The target is a TPM domain-containing protein from Bacteroidota, and the sequence shown may be a single domain of it. Its partner is a 93-residue minibinder.

Target sequence: MKASTFFTPEQQETIIRAIAEAEHATSGEIRVHIETSCKVNVLDEAAWLFRKVGMHKTADRNGVLIYLALKERNFAIIGDSGINAVVPPGFWDAIRDHMQQKFSEGLYADGLADGVRMAGEKLREHFPRSKDDVNELTDAISFDNNETGS

Starting binder: DENIVEIVVEVIDFGSPGGKRKIYRFTSKKTDRKELLKEGIKRKREVRKKYKDSDKIIYQVSFYRKGKLFDVFYYFYDLEEKKESFLFRAISN

The predicted pose of the binder on its target:
Amino acid sequence: MKASTFFTPEQQETIIRAIAEAEHATSGEIRVHIETSCKVNVLDEAAWLFRKVGMHKTADRNGVLIYLALKERNFAIIGDSGINAVVPPGFWDAIRDHMQQKFSEGLYADGLADGVRMAGEKLREHFPRSKDDVNELTDAISFDNNETGS
Amino acid sequence: DENIVEIVVEVIDFGSPGGKRKIYRFTSKKTDRKELLKEGIKRKREVRKKYKDSDKIIYQVSFYRKGKLFDVFYYFYDLEEKKESFLFRAISN
Repeated sequence: MKASTFFTPEQQETIIRAIAEAEHATSGEIRVHIETSCKVNVLDEAAWLFRKVGMHKTADRNGVLIYLALKERNFAIIGDSGINAVVPPGFWDAIRDHMQQKFSEGLYADGLADGVRMAGEKLREHFPRSKDDVNELTDAISFDNNETGS
Repeated sequence: DENIVEIVVEVIDFGSPGGKRKIYRFTSKKTDRKELLKEGIKRKREVRKKYKDSDKIIYQVSFYRKGKLFDVFYYFYDLEEKKESFLFRAISN
């Protein structure tokens, strides 16, 4: 099943709304990428995608990427150096554990949205959007156009 | 000796289909997280000297204590900006 059809429009809207709410309050960028299949290390692929789409180019180094490989049920979270410098120990572990629990219950859209909201709270706290900041929303969810191995 | 940290630098070449990771291993007796990060960057730079700058190569630096992973960072060289980029904290299930 393709990633773009795995989520219903309502489920996609749940994730999109979470991203929009988080990015509205911060200069940081949050993206969710959903891949149909990833037969290699998801951490490496997430880091590669983060670089490829230019998420490292924010002024405060505060981009966050959540990467999900549906077929393998593997996921990764990449946080840039700016946000990582301000989060407490165990922050990323807590997000991973929460998302894993939701995914184990079949609640992928809710799990992704919760992960976005958890990251967004820290981004809002430490990188609030200024009155002159027009760093607005980008594409909230991306799907593979170039499936690994297809 | 129980505070010895293994630092593993892995070279990941996205431009070489089926390419193999190259793995370089180091040790450190530092305990401070900030000092360990500095040493990881130093070791990555030593490894990088063996490779040409490329927009298809990413470096993973991972840190282990007593065989248990406790931190992972990614680096790459941005050819357009001609500077290193540092991605902090990658985590997965």

The site on the target has two main parts. A helix presents acidic D44 and E45 alongside L43, A47, W48, F50 and R51, with H56, K57 and R61 in the loop beyond. Nearby, a strand offers backbone hydrogen bonds at I77 and G79. The starting binder meets the helix with side chains from its strands and loops, while its fifth strand and tail run along the target strand.

All structures and binding effects here are computed predictions, and experiments might show otherwise. Each round makes one mutation in the binder and compares the result with the reference, the best design up to that point.

Round 1 tests G19Y, and predicted affinity increases. The glycine, in a binder loop, has no stable contact with the target. Tyrosine reaches target E45, lying against it and forming a hydrogen bond. A ring tipped with a hydroxyl can both cover a glutamate's carbon chain and donate to its carboxylate, which plausibly explains the gain. G19Y is carried forward.

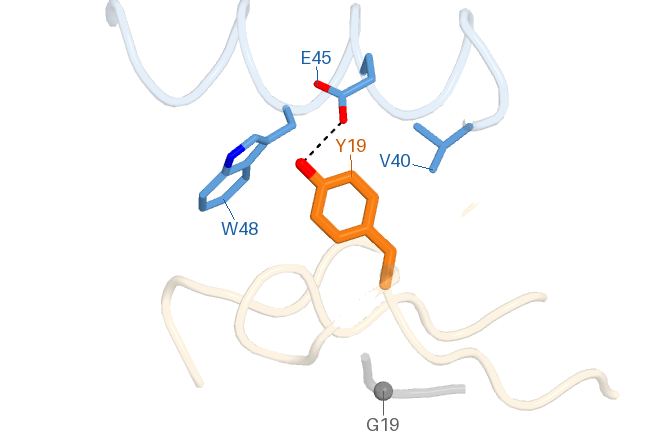
G19Y near target V40, E45 and W48, with the old binder laid onto the new pose; the old side chain is gray, the new one orange and target residues blue. Only one of the repeated predictions is pictured each time, with dashes for its possible hydrogen bonds; the text follows the consensus of the predictions, so the two can differ.

In round 2, L87T is predicted to bind worse. In the reference, this fifth-strand leucine only grazes target D80 and S81. Threonine rests against target I78, while a hydrogen bond from binder Q60 to target D44 disappears. The leucine lies against target A47 and F50 in the starting model, so a shorter, more polar residue may be a poor match for these largely hydrophobic surroundings.

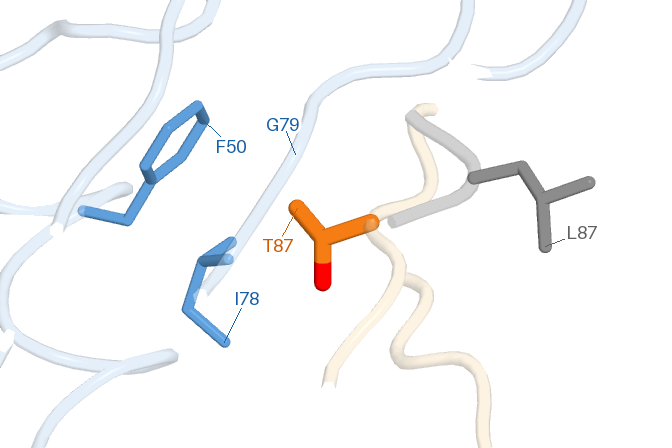
L87T with target F50, I78 and G79, the old binder laid onto the new pose.

Round 3 introduces F76Q, with a large predicted loss. The phenylalanine, on the fourth strand, sits against target R51 and H56, whose flat side-chain groups make good partners for an aromatic ring. The glutamine variant cannot be placed reliably on the target, so its contacts are unknown. A flexible amide probably cannot replace that broad, rigid surface.

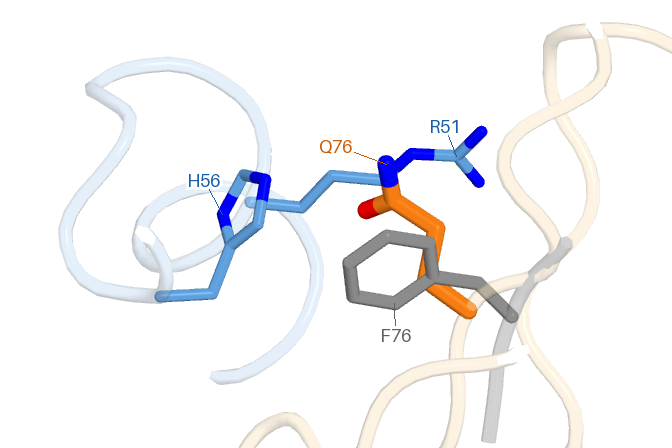
F76Q with target R51 and H56, the variant laid onto the earlier design's pose.

Y74F, in round 4, is predicted to destabilize the complex. From the fourth strand, the tyrosine contacts target L43, D44 and A47 and hydrogen-bonds to both the backbone and side chain of D44. Phenylalanine retains only the contacts with L43 and A47, and the bond from binder Q60 to target D44 also goes. Because the two residues differ by just a hydroxyl, its hydrogen bonds are the likely source of the difference.

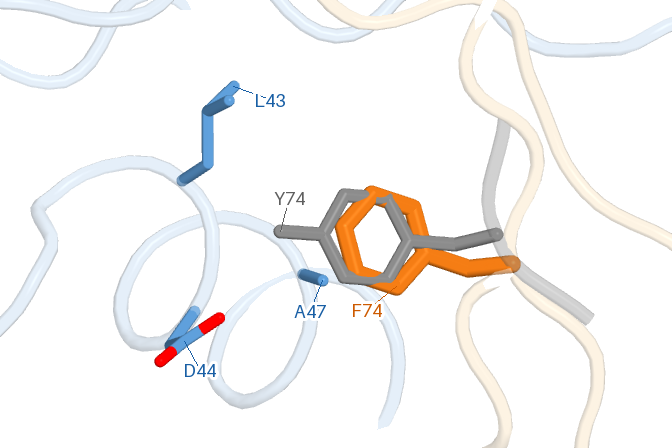
Y74F beside target L43, D44 and A47.

Round 5 tries Y74Q at the same position, and predicted affinity decreases sharply. No dependable bound arrangement emerges to compare with the tyrosine's fit against the target helix. Glutamine can form hydrogen bonds, so polarity alone appears insufficient. The ring may be needed both to cover target L43 and A47 and to hold a donor next to target D44.

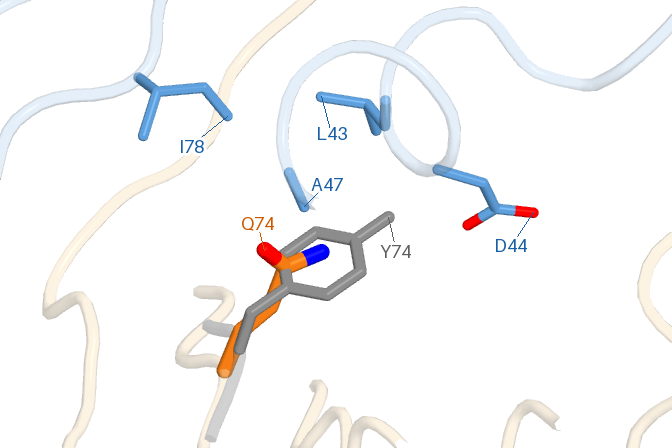
Y74Q with target L43, D44, A47 and I78.

With N93L in round 6, the design is predicted to bind better. The asparagine at the binder's C-terminus hydrogen-bonds to the backbone of target R73 and F75 and touches N74 and F75, whereas leucine finds no lasting partner. Elsewhere, binder D55 gains a salt bridge to target R51, and binder K56 and D78 settle against target W48 and H56, respectively, although some fifth-strand contacts are lost. The local contacts do not explain the improvement, which may reflect these distant adjustments. N93L joins G19Y in the reference.

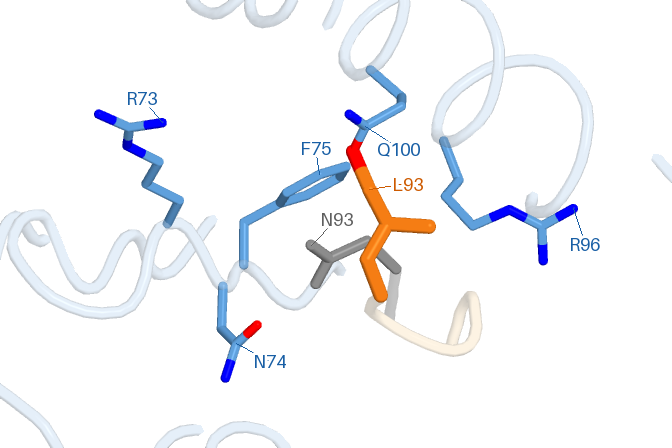
N93L with target R73, N74, F75, R96 and Q100.

Round 7 makes R21H, which is predicted to destabilize the complex greatly. The arginine extends from the second strand to form a salt bridge with target D44. Histidine, shorter and mostly uncharged at neutral pH, makes no consistent contact, and the bridge from binder D55 to target R51 is among the other losses. The position seems to require reach together with positive charge.

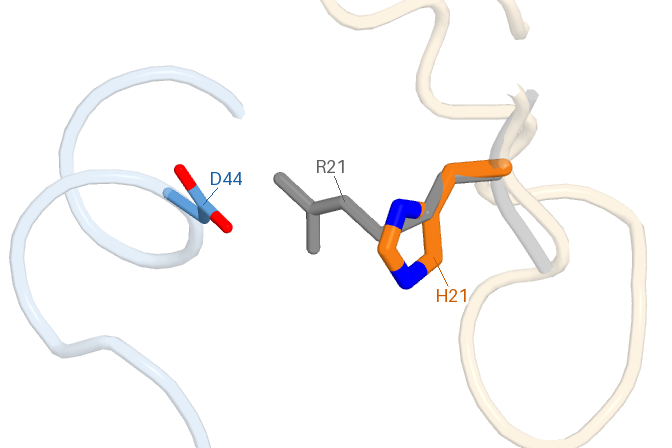
R21H and target D44.

In round 8, I58V brings a predicted loss. The third-strand isoleucine fits against target W48 and R51, while valine, one carbon smaller, hardly reaches either. Binder K56 also loses contact with target W48. Both isoleucine and valine are hydrophobic and well suited to strands, so the likely cause is looser packing.

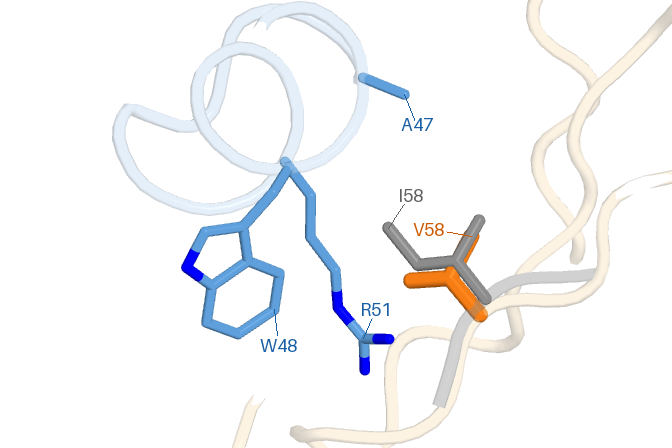
I58V near target A47, W48 and R51.

Round 9 tests Y77A, and predicted affinity decreases. This fourth-strand tyrosine hydrogen-bonds through its backbone to target R51, but alanine keeps no regular contact and the binder shifts on the target. Binder S54, D55 and I58 lose their interactions with R51, and new contacts made by binder F88 and L93 do not compensate. Since alanine has the same backbone groups, the large side chain may act indirectly by supporting the binder's shape.

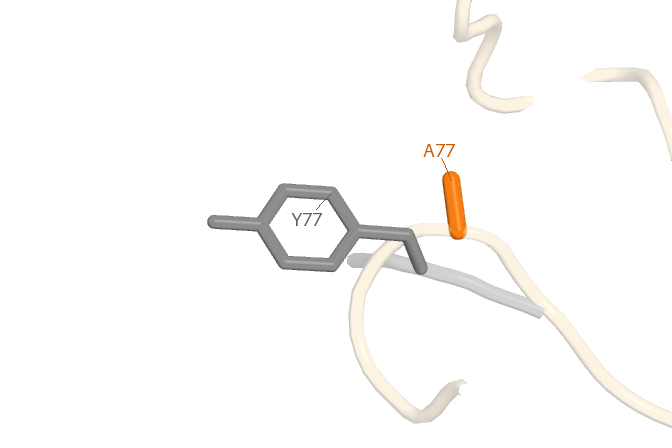
Y77A, with no target residue close enough to be drawn.

The F14V variant of round 10 is predicted to bind worse. Phenylalanine in this binder loop spans target D44 and W48, whereas valine reaches only W48. Binder Y19 picks up contacts with target V40 and D44, but binder D55, K56 and I58 lose interactions around target W48 and R51. The larger ring probably helps seat the binder along the helix.

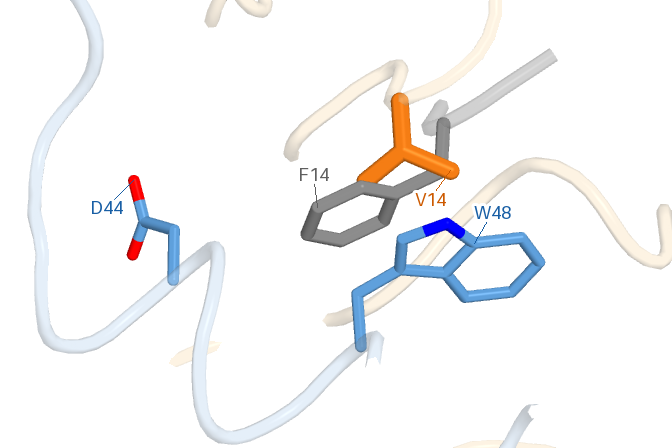
F14V beside target D44 and W48.

Round 11 repeats Y74F, now in the reference that carries N93L, and the predicted loss is large. Again the ring stays against target L43 and A47 while the hydrogen bonds to target D44 vanish. The contacts that binder D55, K56 and D78 gained in round 6 disappear too, which may be why the penalty exceeds that of round 4. The cost of a mutation can depend on the sequence around it.

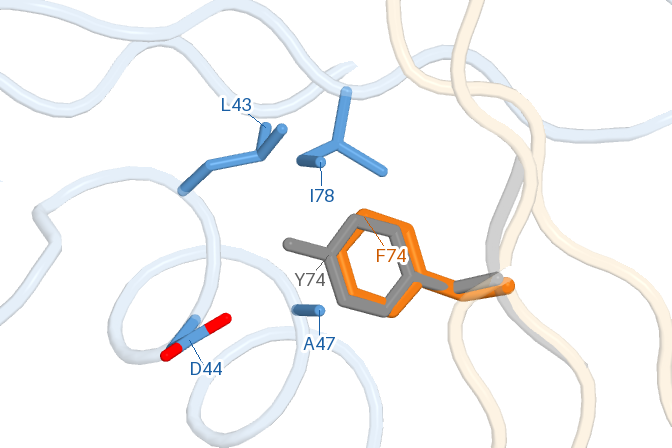
Y74F with target L43, D44, A47 and I78.

Y74H, in round 12, is predicted to bind much worse. Histidine preserves the contacts with target L43 and A47 but, despite its polar nitrogens, does not reproduce the tyrosine's bonds to target D44. Some more distant contacts with target R51, K57 and R61 also drop away. Taken together, the phenylalanine, glutamine and histidine variants suggest that this position needs a ring with a donor at just the distance tyrosine provides.

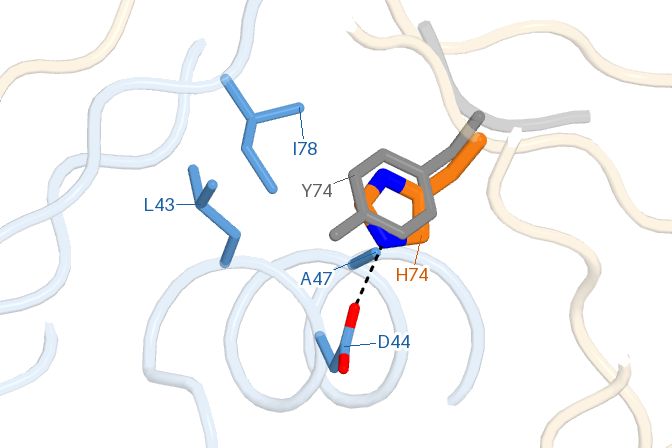
Y74H with target L43, D44, A47 and I78.

Round 13 introduces L93V and leaves predicted affinity about the same. Neither side chain engages the target persistently in this comparison, and a new contact between binder A90 and target R96 brings no clear benefit. The chain end appears to accept either hydrophobic residue. The reference keeps leucine.

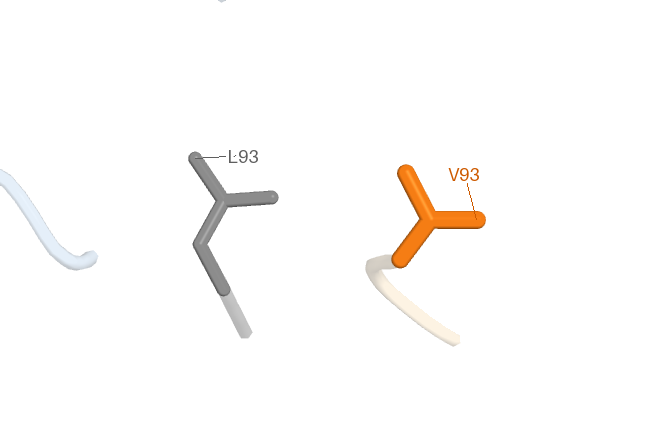
L93V, with the old binder laid onto the new pose and no target residue near enough to draw.

In round 14, R89L is predicted to destabilize the complex. Arginine and leucine at this fifth-strand position both lie against target L43 and I78, and the variant even adds contacts through binder I91 and S92. The contacts therefore leave the loss unexplained, although the arginine's charge or length may matter in ways they do not show.

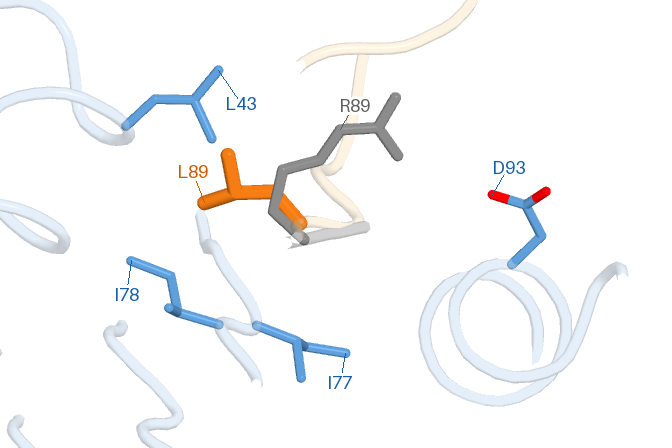
R89L near target L43, I77, I78 and D93.

Round 15 makes Q60R, with a predicted gain. In the reference, the third-strand glutamine only brushes target N41 and D44. Arginine forms a salt bridge with D44, which is already engaged by binder R21 and Y74. A longer, positively charged side chain apparently turns a marginal contact into a useful one, with no other change in contacts. Q60R is carried forward with G19Y and N93L.

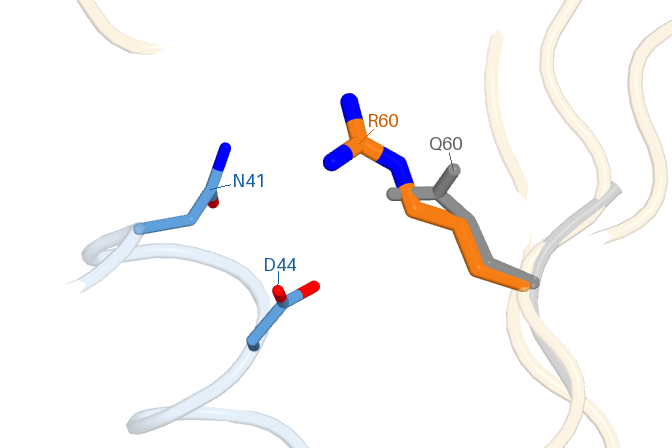
Q60R beside target N41 and D44.

Y77F, in round 16, makes little difference to predicted binding. Phenylalanine maintains the backbone hydrogen bond to target R51 that tyrosine makes. Set beside the loss with alanine, this suggests that the ring matters at binder position 77 while the hydroxyl is dispensable, in contrast to position 74. The reference retains tyrosine.

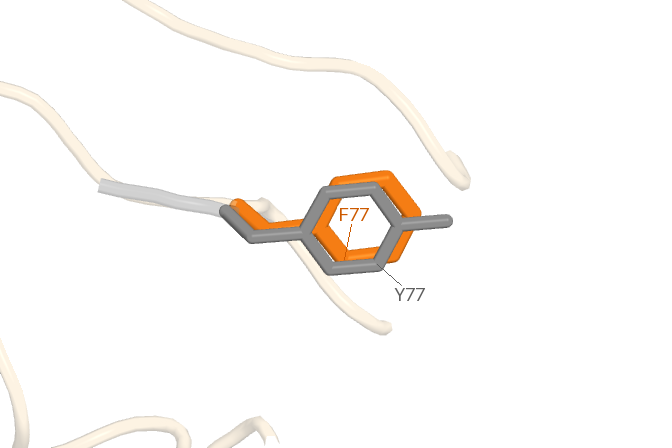
Y77F, with no target residue close enough to be drawn.

Round 17 tests E84Q, and predicted affinity is essentially unchanged. Both glutamate and glutamine at this fifth-strand position hydrogen-bond to target R61 through the backbone, which presumably explains why the charge matters little. A contact that binder L93 makes with target Q100 in this reference is lost without evident cost. The mutation is not kept.

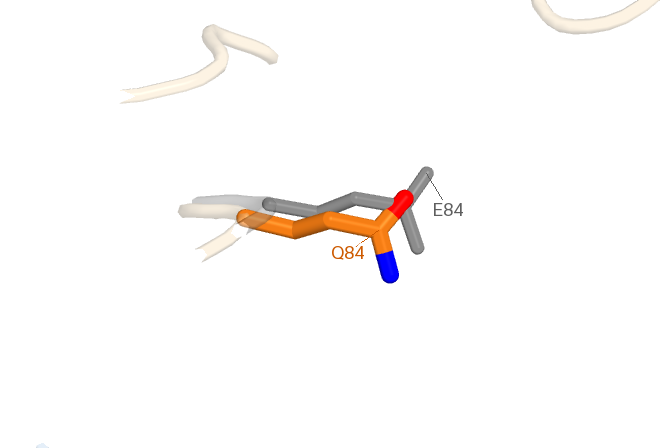
E84Q, with no target residue near enough to appear.

The best design of the series is G19Y+Q60R+N93L. It is predicted to bind much better than the starting binder, and its interface is modelled with confidence.

Final binder: DENIVEIVVEVIDFGSPGYKRKIYRFTSKKTDRKELLKEGIKRKREVRKKYKDSDKIIYRVSFYRKGKLFDVFYYFYDLEEKKESFLFRAISL

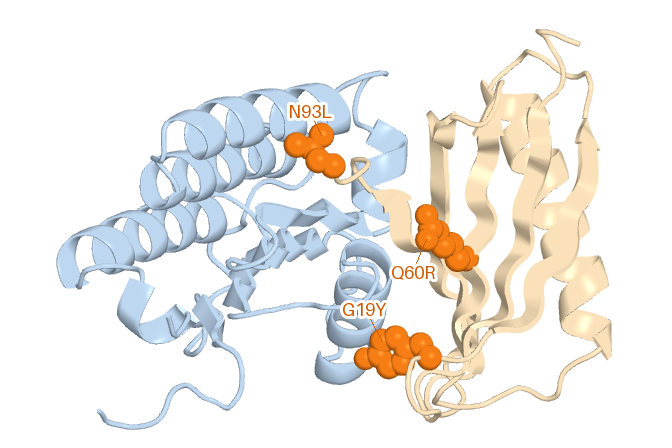
The whole final complex, with the target in pale blue, the binder in pale orange and the side chains that differ from the start as orange spheres.

The predictions favor a binder that surrounds the acidic part of the target helix with long donors and positive charges. Target D44 is the focus, receiving hydrogen bonds from binder Y74 and salt bridges from arginines at binder positions 21 and 60. A tyrosine at binder position 19 extends this coverage to target E45.

Around target W48, R51 and H56, the models prefer ample nonpolar surface: phenylalanine at binder positions 14 and 76, isoleucine at 58, and an aromatic residue at 77 that probably gives indirect support. Along the target strand, backbone hydrogen bonds join the chains, with leucine preferred to threonine at binder position 87 and arginine to leucine at 89. Binder position 84 accepts glutamate or glutamine, and at 93 leucine is favored over asparagine, with valine doing about as well.

The changes to avoid are those that shrink the side chains packed against the helix or remove a polar partner of target D44. The largest predicted losses come from exchanging the ring of binder F76 for an amide, giving up the reach and charge of binder R21, or replacing binder Y74, even with a residue as similar as phenylalanine.